The binder covered a surface of a thioredoxin domain-containing protein from Nitrospirota that was made mostly of loops. One loop presented a tryptophan next to a cysteine, another offered an arginine and a stretch of backbone open to hydrogen bonding, and a valine, a glycine and a proline formed a nonpolar patch alongside.

Target sequence: MTAMGMARIPPGTSAASFDLPSLDGGRMGSKDFAGKVVLLNFWATWCGPCKDEMPSLGRLREQLDPNVFAVVTMTTDVQADGIRRFLAQLRVTLPVLFDEQQDVSRAFMVRGLPTTFLIAADGTVLARAVGPREWDSAAAVALMQQALGQK

Starting minibinder, 74 residues: DPYDANNYRRVPANPYDDEDEARDAAERFAGDAYYDEDGGYFYEGKVYLSYNEDHDIYYLQFKTDELLEEFLDQ

Modelled complex:
């Protein structure tokens, strides 16, 4: 897929599994998203371009059916209260998982921020983007719907 | 516009603790700096050096994916 300027990933590439602490308390991992198309975003609180795109990620998440589609964000930060205040000020609701040890970002070979992966319902990685996008654009919604049609 | 920091939107995942280290890396990759009155440095229309006060860190911002990849691969 080259829509939205995402680079296509060779067929059959499985997403790394994860199990991480969540901003909302408790843990979330790959099992919580089984059977869903996932838009997985890596970011940091110090990264200006990362924060610039977060409202559009929130708006995308609100537009699609949560039973089949999820947006998940991961950060190496540990400033939970600062993150909560930031998201509240923007009126954005997004899962935030803490990848403090960078194990998941290394498994996904994340070298730049923001980096976003589109993961099919079967757990294969379909595409990757480096740099921010307008995730609630018509093109972005169409891309997610195409991924949902692939099963 | 090479002098608009908003055009530099890709960031290496690992920032710098030391301003001189960040500046040296930008100069080696892109050449001479132009000082922005708002406190940032532009490097030949390729790189912008930012400071995050809350974390006391410096990070480089790249105009394109290709420039970021080129920097990381050197």
């Amino acid at each position: 897929m080259t829509a939205m300027g995402m680079a296509r990933i060779p067929p059959g590439t499985s997403a790394a599994s994860f199990d991480l602490p969540s901003l909302d308390g408790g843990r979330m991992g790959s099992k919580d998203f089984a059977g869903k198309v996932v838009l997985l975003n890596f970011w940091a609180t110090w990264c200006g371009p990362c924060k610039d795109e977060m409202p559009s990620l929130g708006r995308l998440r609100e537009q699609l059916d949560p039973n089949v589609f999820a947006v998940v964000t991961m950060t190496t930060d540990v400033q939970a209260d600062g993150i909560r205040r930031f998201l509240a000020q923007l009126r954005v609701t997004l899962p935030v998982l803490f990848d403090e040890q960078q194990d998941v970002s290394r498994a996904f070979m994340v070298r730049g921020l923001p980096t976003t992966f589109l993961i099919a319902a079967d757990g294969t990685v379909l595409a990757r983007a480096v740099g921010p996008r307008e995730w609630d654009s018509a093109a972005a919604v169409a891309l997610m719907q195409q991924a949902l049609g692939q099963k | 516009d090479p002098y608009d920091a908003n055009n530099y939107r890709r960031v290496p995942a690992n920032p710098y603790d030391d301003e001189d280290e960040a500046r040296d890396a930008a100069e080696r990759f892109a050449g001479d700096a132009y000082y922005d009155e708002d406190g940032g440095y532009f490097y030949e229309g390729k790189v912008y050096l930012s400071y995050n006060e809350d974390h006391d860190i410096y990070y480089l911002q790249f105009k394109t994916d290709e420039l970021l990849e080129e920097f990381l691969d050197q």

In the starting design, a binder loop running from R9 to P15 lay across this surface, with V11 and A13 forming backbone hydrogen bonds to target L113 and R111, respectively. Binder V11, P15, N52, H55, I57 and Y59 surrounded target W46, while the binder's second helix reached target R111 and V130. All structures and binding effects described here were computed rather than measured.

## Design 1: N52M

The substitution of N to M at position 52 scored far below the starting design. Binder N52, on the third strand, had rested against target W46, but with methionine no reliable binding arrangement emerged. The contacts therefore left the cause open, and asparagine was retained.

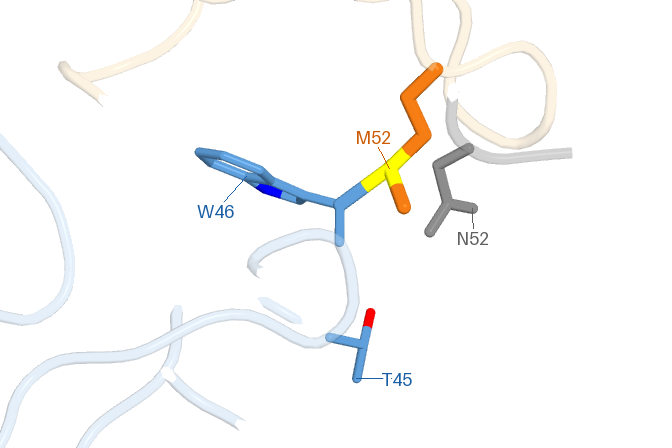
N to M at binder position 52 beside target T45 and W46, with the old side chain in gray, the new one in orange and target residues in blue. Each close-up shows one of several predicted models, with close polar atoms joined by dashes; some don't hold up in repeat predictions, and the text doesn't count them.

## Design 2: V11G

Predicted affinity fell sharply with V to G at position 11. Binder V11 had touched target W46 and P49 while pairing its backbone with target L113, and the glycine variant could not be placed with confidence. Removing the side chain probably cost nonpolar contact and loosened the loop. The starting design remained the best so far.

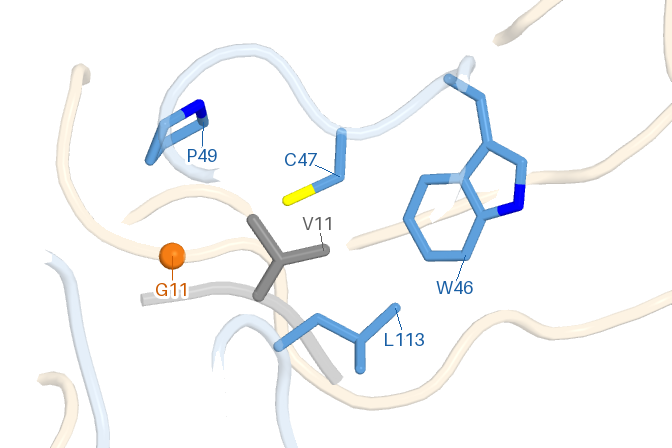
V to G at binder position 11, with target W46, C47, P49 and L113.

## Design 3: R10M and Y59I

Combining R to M at position 10 with Y to I at position 59 was expected to enhance affinity. Binder R10 had lain on target V130 and G131, close to the like charge of target R133. Methionine kept the G131 contact and may have relieved that repulsion. Binder I59 met target W46, as the tyrosine had.

Elsewhere, binder R9 lost its salt bridge to target D52, and binder N52 and H55 no longer packed against target W46 and T45, respectively. Neither substitution could be credited alone, and both were carried forward in the best design so far.

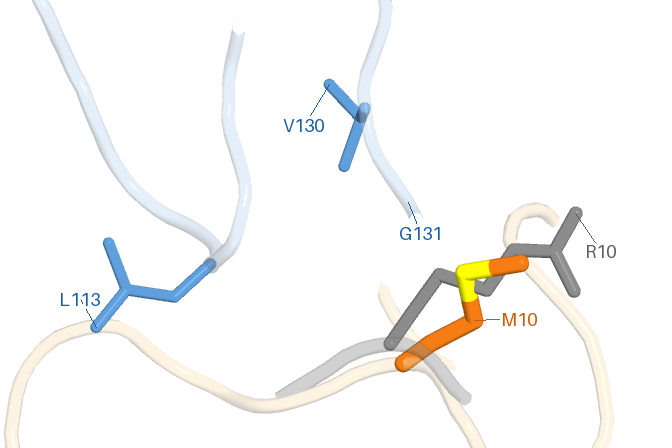
R to M at binder position 10, with target L113, V130 and G131.

## Design 4: I57Y and L72F

A design with I to Y at position 57 and L to F at position 72 scored far below the best design so far. The aromatic replacements still touched target W46 and R111, respectively, but position 72 lost its backbone hydrogen bond to R111. That loss or the added bulk may have been responsible. The contacts lost in design 3 returned without compensating.

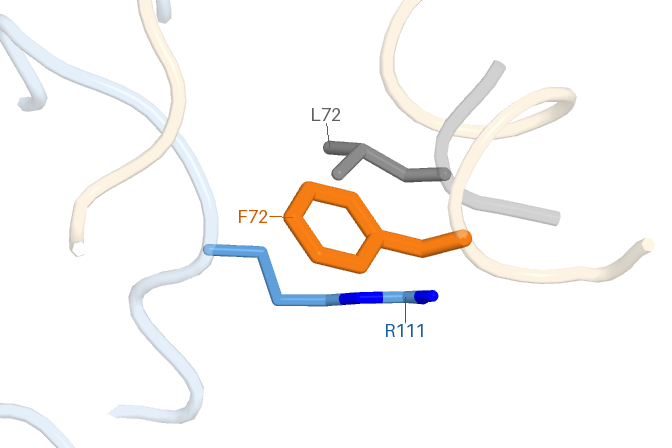
L to F at binder position 72, next to target R111.

## Design 5: H55E and L68E

Together, H to E at position 55 and L to E at position 68 were predicted to destabilize the complex severely. Binder H55 had hydrogen-bonded to target T45 and leaned on W46, whereas binder L68 had only grazed target G112 and V130. No dependable model of the new complex resulted. Either glutamate could have put a charge in unsuitable surroundings.

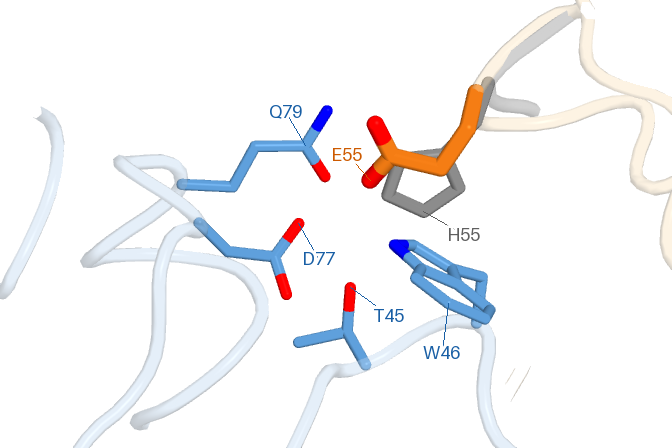
H to E at binder position 55, overlaid on the earlier design's pose, with target T45, W46, D77 and Q79.

## Design 6: M10Q

Changing M to Q at position 10 was expected to reduce affinity greatly. Methionine had sat against target G131, while glutamine merely brushed target L113, V130 and G131. Because the two side chains are similar in length, the result suggested that a polar amide was poorly suited to this nonpolar patch.

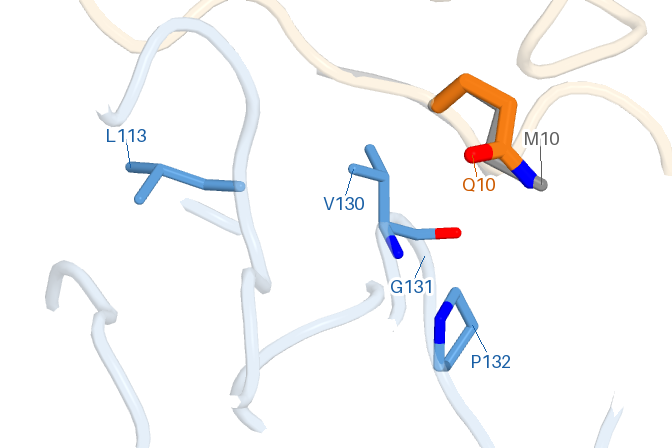
M to Q at binder position 10, with target L113, V130, G131 and P132.

## Design 7: R9T and I59E

With R to T at position 9 and I to E at position 59, predicted affinity fell. Threonine preserved the contacts with target P49 and P132, but glutamate hardly reached target W46. Binder V11 also lost contact with target P49, although binder N52 gained a hydrogen bond to the W46 backbone. Poorer nonpolar cover of the tryptophan was a plausible cause, though the two substitutions were not separated.

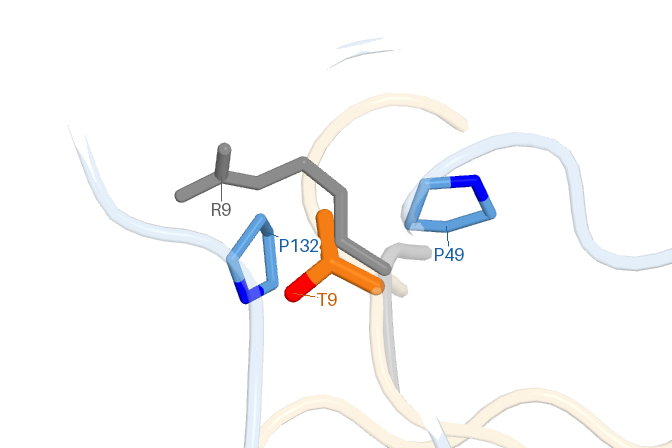
R to T at binder position 9, with target P49 and P132.

## Design 8: Y8A

The substitution of Y to A at position 8 scored far below the best design so far. Binder Y8 had made only a glancing contact with target P49, yet without it the binder had no well-defined placement. So small a contact did not explain the result; the ring may instead have supported the binder's own loop.

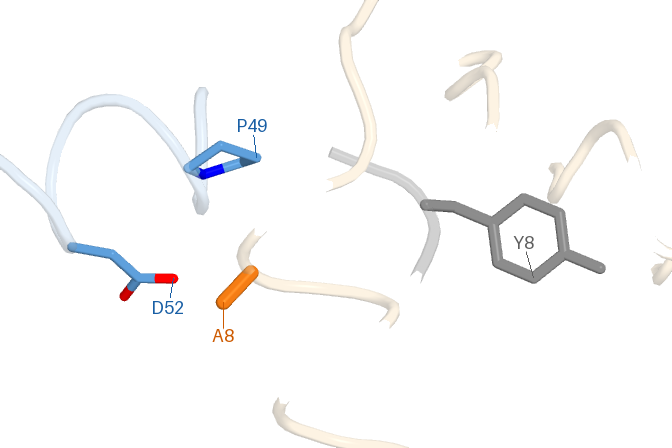
Y to A at binder position 8, overlaid on the earlier design's pose, with target P49 and D52.

## Design 9: M10K

Predicted affinity dropped steeply with M to K at position 10. The methionine's contact with target G131 disappeared, and lysine found no consistent partner. A positive charge was probably unfavorable on a nonpolar patch near target R133.

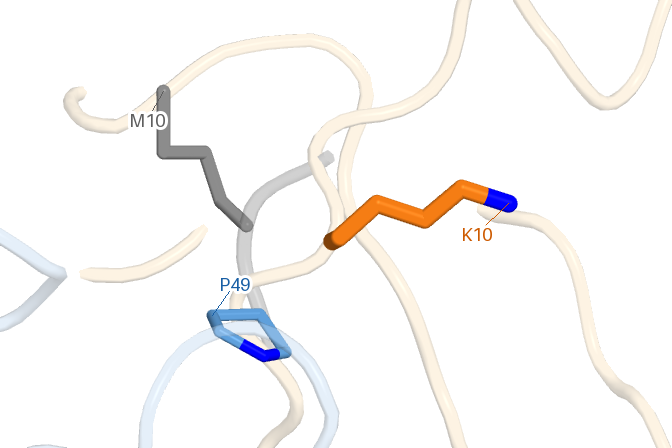
M to K at binder position 10, with the old binder overlaid on the new pose and target P49 shown.

## Design 10: V11P

Changing V to P at position 11 was predicted to destabilize the complex strongly. Proline touched target W46 and L113 and retained backbone hydrogen bonding with L113, but gave up the valine's contacts with target C47 and P49. Binder R9 also left target P132 and formed a salt bridge with D52. Proline restricts the backbone and lacks an amide hydrogen, so it may have impaired the loop's fit.

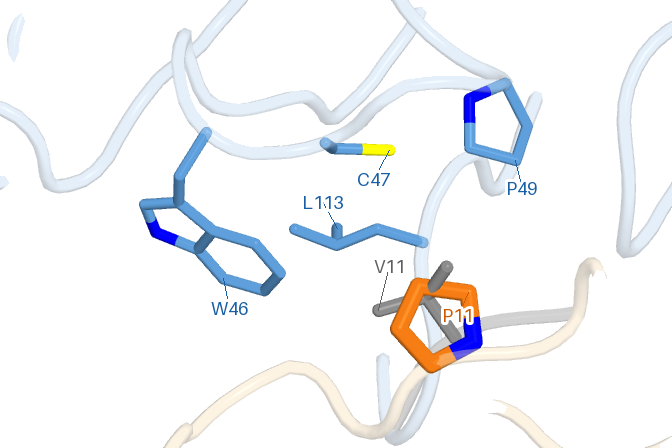
V to P at binder position 11, with target W46, C47, P49 and L113.

## Design 11: N52Y

Predicted affinity was essentially unchanged by N to Y at position 52. Tyrosine settled against target W46, which the asparagine now scarcely reached, but binder H55 lost its hydrogen bond to target T45 and its contact with W46. Gain and loss may have cancelled, and the substitution was not kept. Size alone thus seemed unlikely to explain design 1, although that design had a different parent.

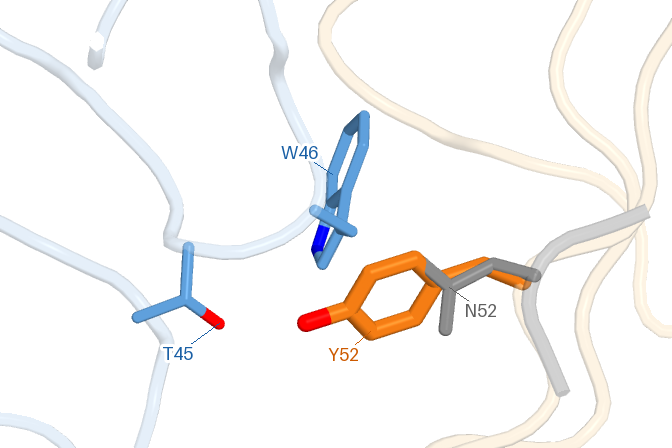
N to Y at binder position 52, beside target T45 and W46.

## Design 12: P15V

The design carrying P to V at position 15 scored far below the best design so far. Binder P15 had lain against target W46, and the valine variant yielded no convincing bound arrangement. Valine is also small and nonpolar, so the proline's ring shape or its restraint of the backbone probably mattered.

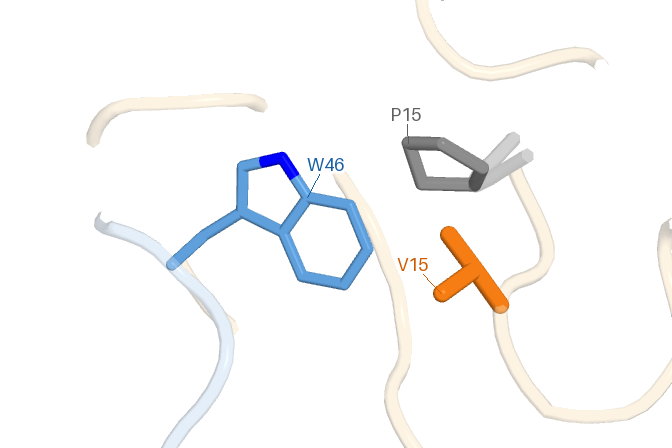
P to V at binder position 15, beside target W46.

## Design 13: A13I

Predicted affinity rose with A to I at position 13. Alanine had contacted only target R111. Isoleucine kept that contact and the backbone hydrogen bond, and also reached target T76, Q102 and L113, apparently filling space that a methyl group left empty. Binder R9 and H55 regained their salt bridge to target D52 and packing against target T45, respectively, while binder V11 lost target P49. I13 joined M10 and I59 in the best design so far.

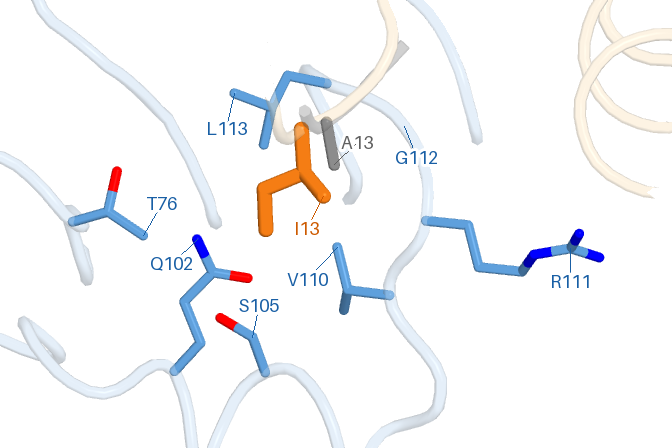
A to I at binder position 13, with target T76, Q102, S105, V110, R111, G112 and L113.

## Design 14: M10W and I59W

The pairing of M to W at position 10 with I to W at position 59 was expected to reduce affinity. Both positions kept their target partners, V130 and G131 for the first and W46 for the second. However, binder V11 traded packing against target C47 and L113 for P49, and binder H55 lost its hydrogen bond to target T45. One or both large rings may have displaced neighboring residues.

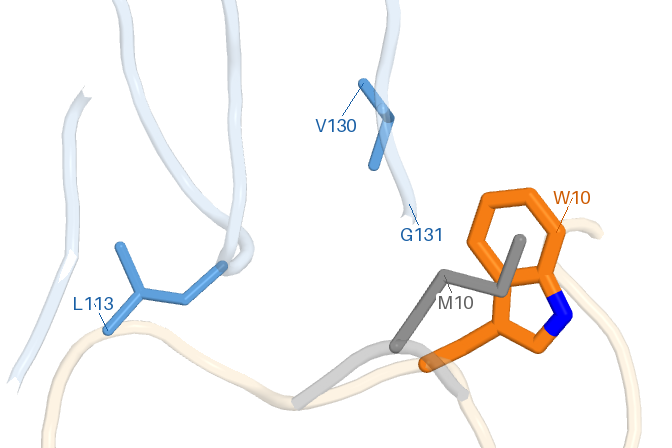
M to W at binder position 10, with target L113, V130 and G131.

## Design 15: I57D

The substitution of I to D at position 57 scored below the best design so far. From the fourth strand, binder I57 had pressed against target W46, whereas aspartate made no lasting contact with the target. The salt bridge from binder R9 to target D52 was also lost. A short, charged side chain was presumably a poor partner for the indole ring.

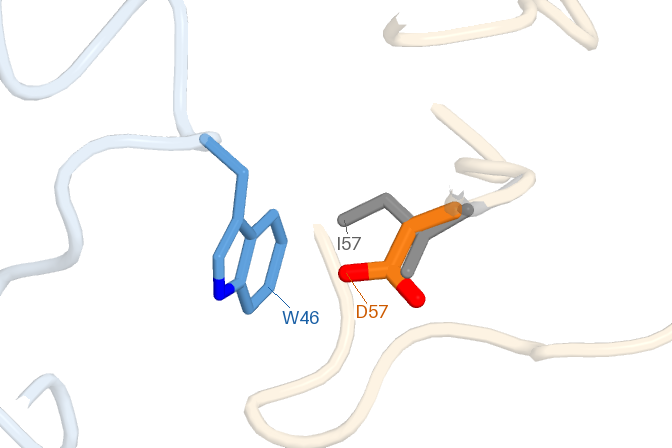
I to D at binder position 57, beside target W46.

## Design 16: M10Y

Changing M to Y at position 10 was predicted to stabilize the complex. Tyrosine covered target V130 and G131, as methionine had in the parent, and binder V11 recovered its contact with target P49. Binder H55 stopped packing against target T45, and binder E69 lost a salt bridge to target R128. These changes did not clearly explain the gain, but a flat ring may fit well over the backbone that glycine leaves exposed. Y10 was carried forward with I13 and I59.

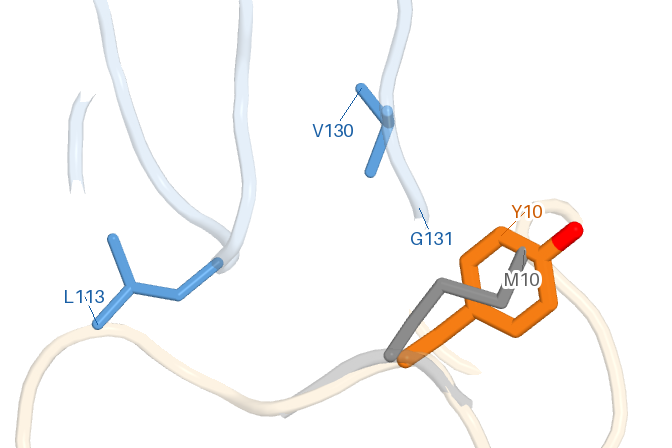
M to Y at binder position 10, with target L113, V130 and G131.

## Design 17: P15F

With P to F at position 15, predicted affinity fell. Phenylalanine touched target W46 just as proline had, so the contacts offered no explanation. As with valine, the loss of proline's rigid geometry was a possible cause.

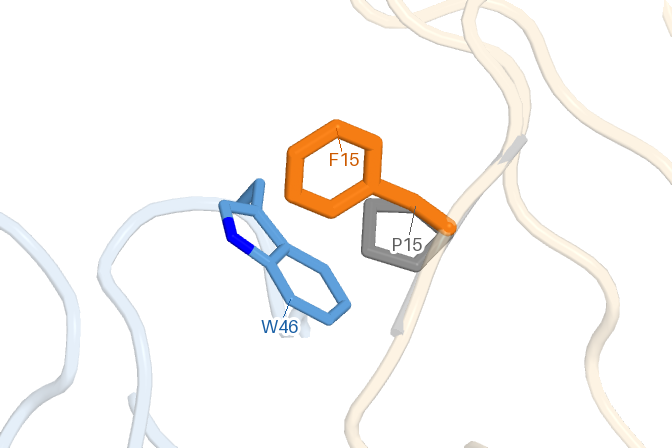
P to F at binder position 15, beside target W46.

## Design 18: L68P

The substitution of L to P at position 68 was expected to reduce affinity greatly. Leucine had only skimmed target G112 and V130, and proline held no regular contact. Binder L72 lost its backbone hydrogen bond to target R111, while binder Y10 shifted from target G131 to G112. Proline probably distorted the second helix, with effects that spread beyond its own position.

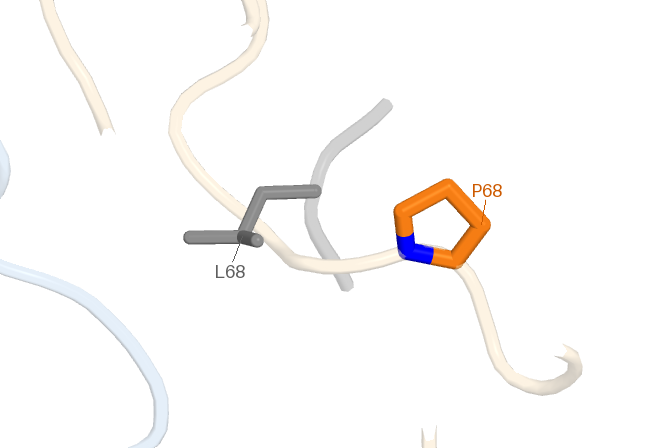
L to P at binder position 68, with the old binder overlaid on the new pose and no target residue near enough to show.

## The resulting interface

Design 16 was the best overall, with the sequence: DPYDANNYRYVPINPYDDEDEARDAAERFAGDAYYDEDGGYFYEGKVYLSYNEDHDIYILQFKTDELLEEFLDQ

It scored far above the starting design, and its interface was predicted with confidence. The two differed by R to Y at position 10, A to I at position 13 and Y to I at position 59.

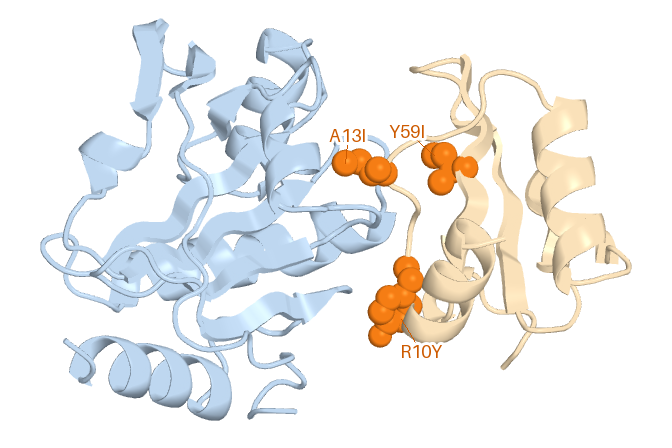
The whole final complex, with the target in pale blue, the binder in pale orange and side chains that differ from the start as orange spheres.

Against this target, the predictions favored a binder loop that paired its backbone with target R111 and L113 and carried well-fitted, largely nonpolar side chains. These were tyrosine at position 10 over target V130 and G131, valine at 11 against target W46, C47 and P49, and isoleucine at 13 among target Q102, V110, R111 and L113. Around target W46, they favored proline at binder position 15 and isoleucine at 57. Binder I59 and H55 completed that enclosure, with H55 hydrogen-bonded to target T45, although neither was tested alone. Binder L72 and D73 held target R111 through a backbone hydrogen bond and a salt bridge.

The predictions argued against glutamine or lysine at binder position 10, glycine or proline at 11, methionine at 52, acidic side chains facing target W46, and proline within the second helix. They also favored retaining binder Y8 and L68, which had little contact with the target but may have held the binding surface in shape.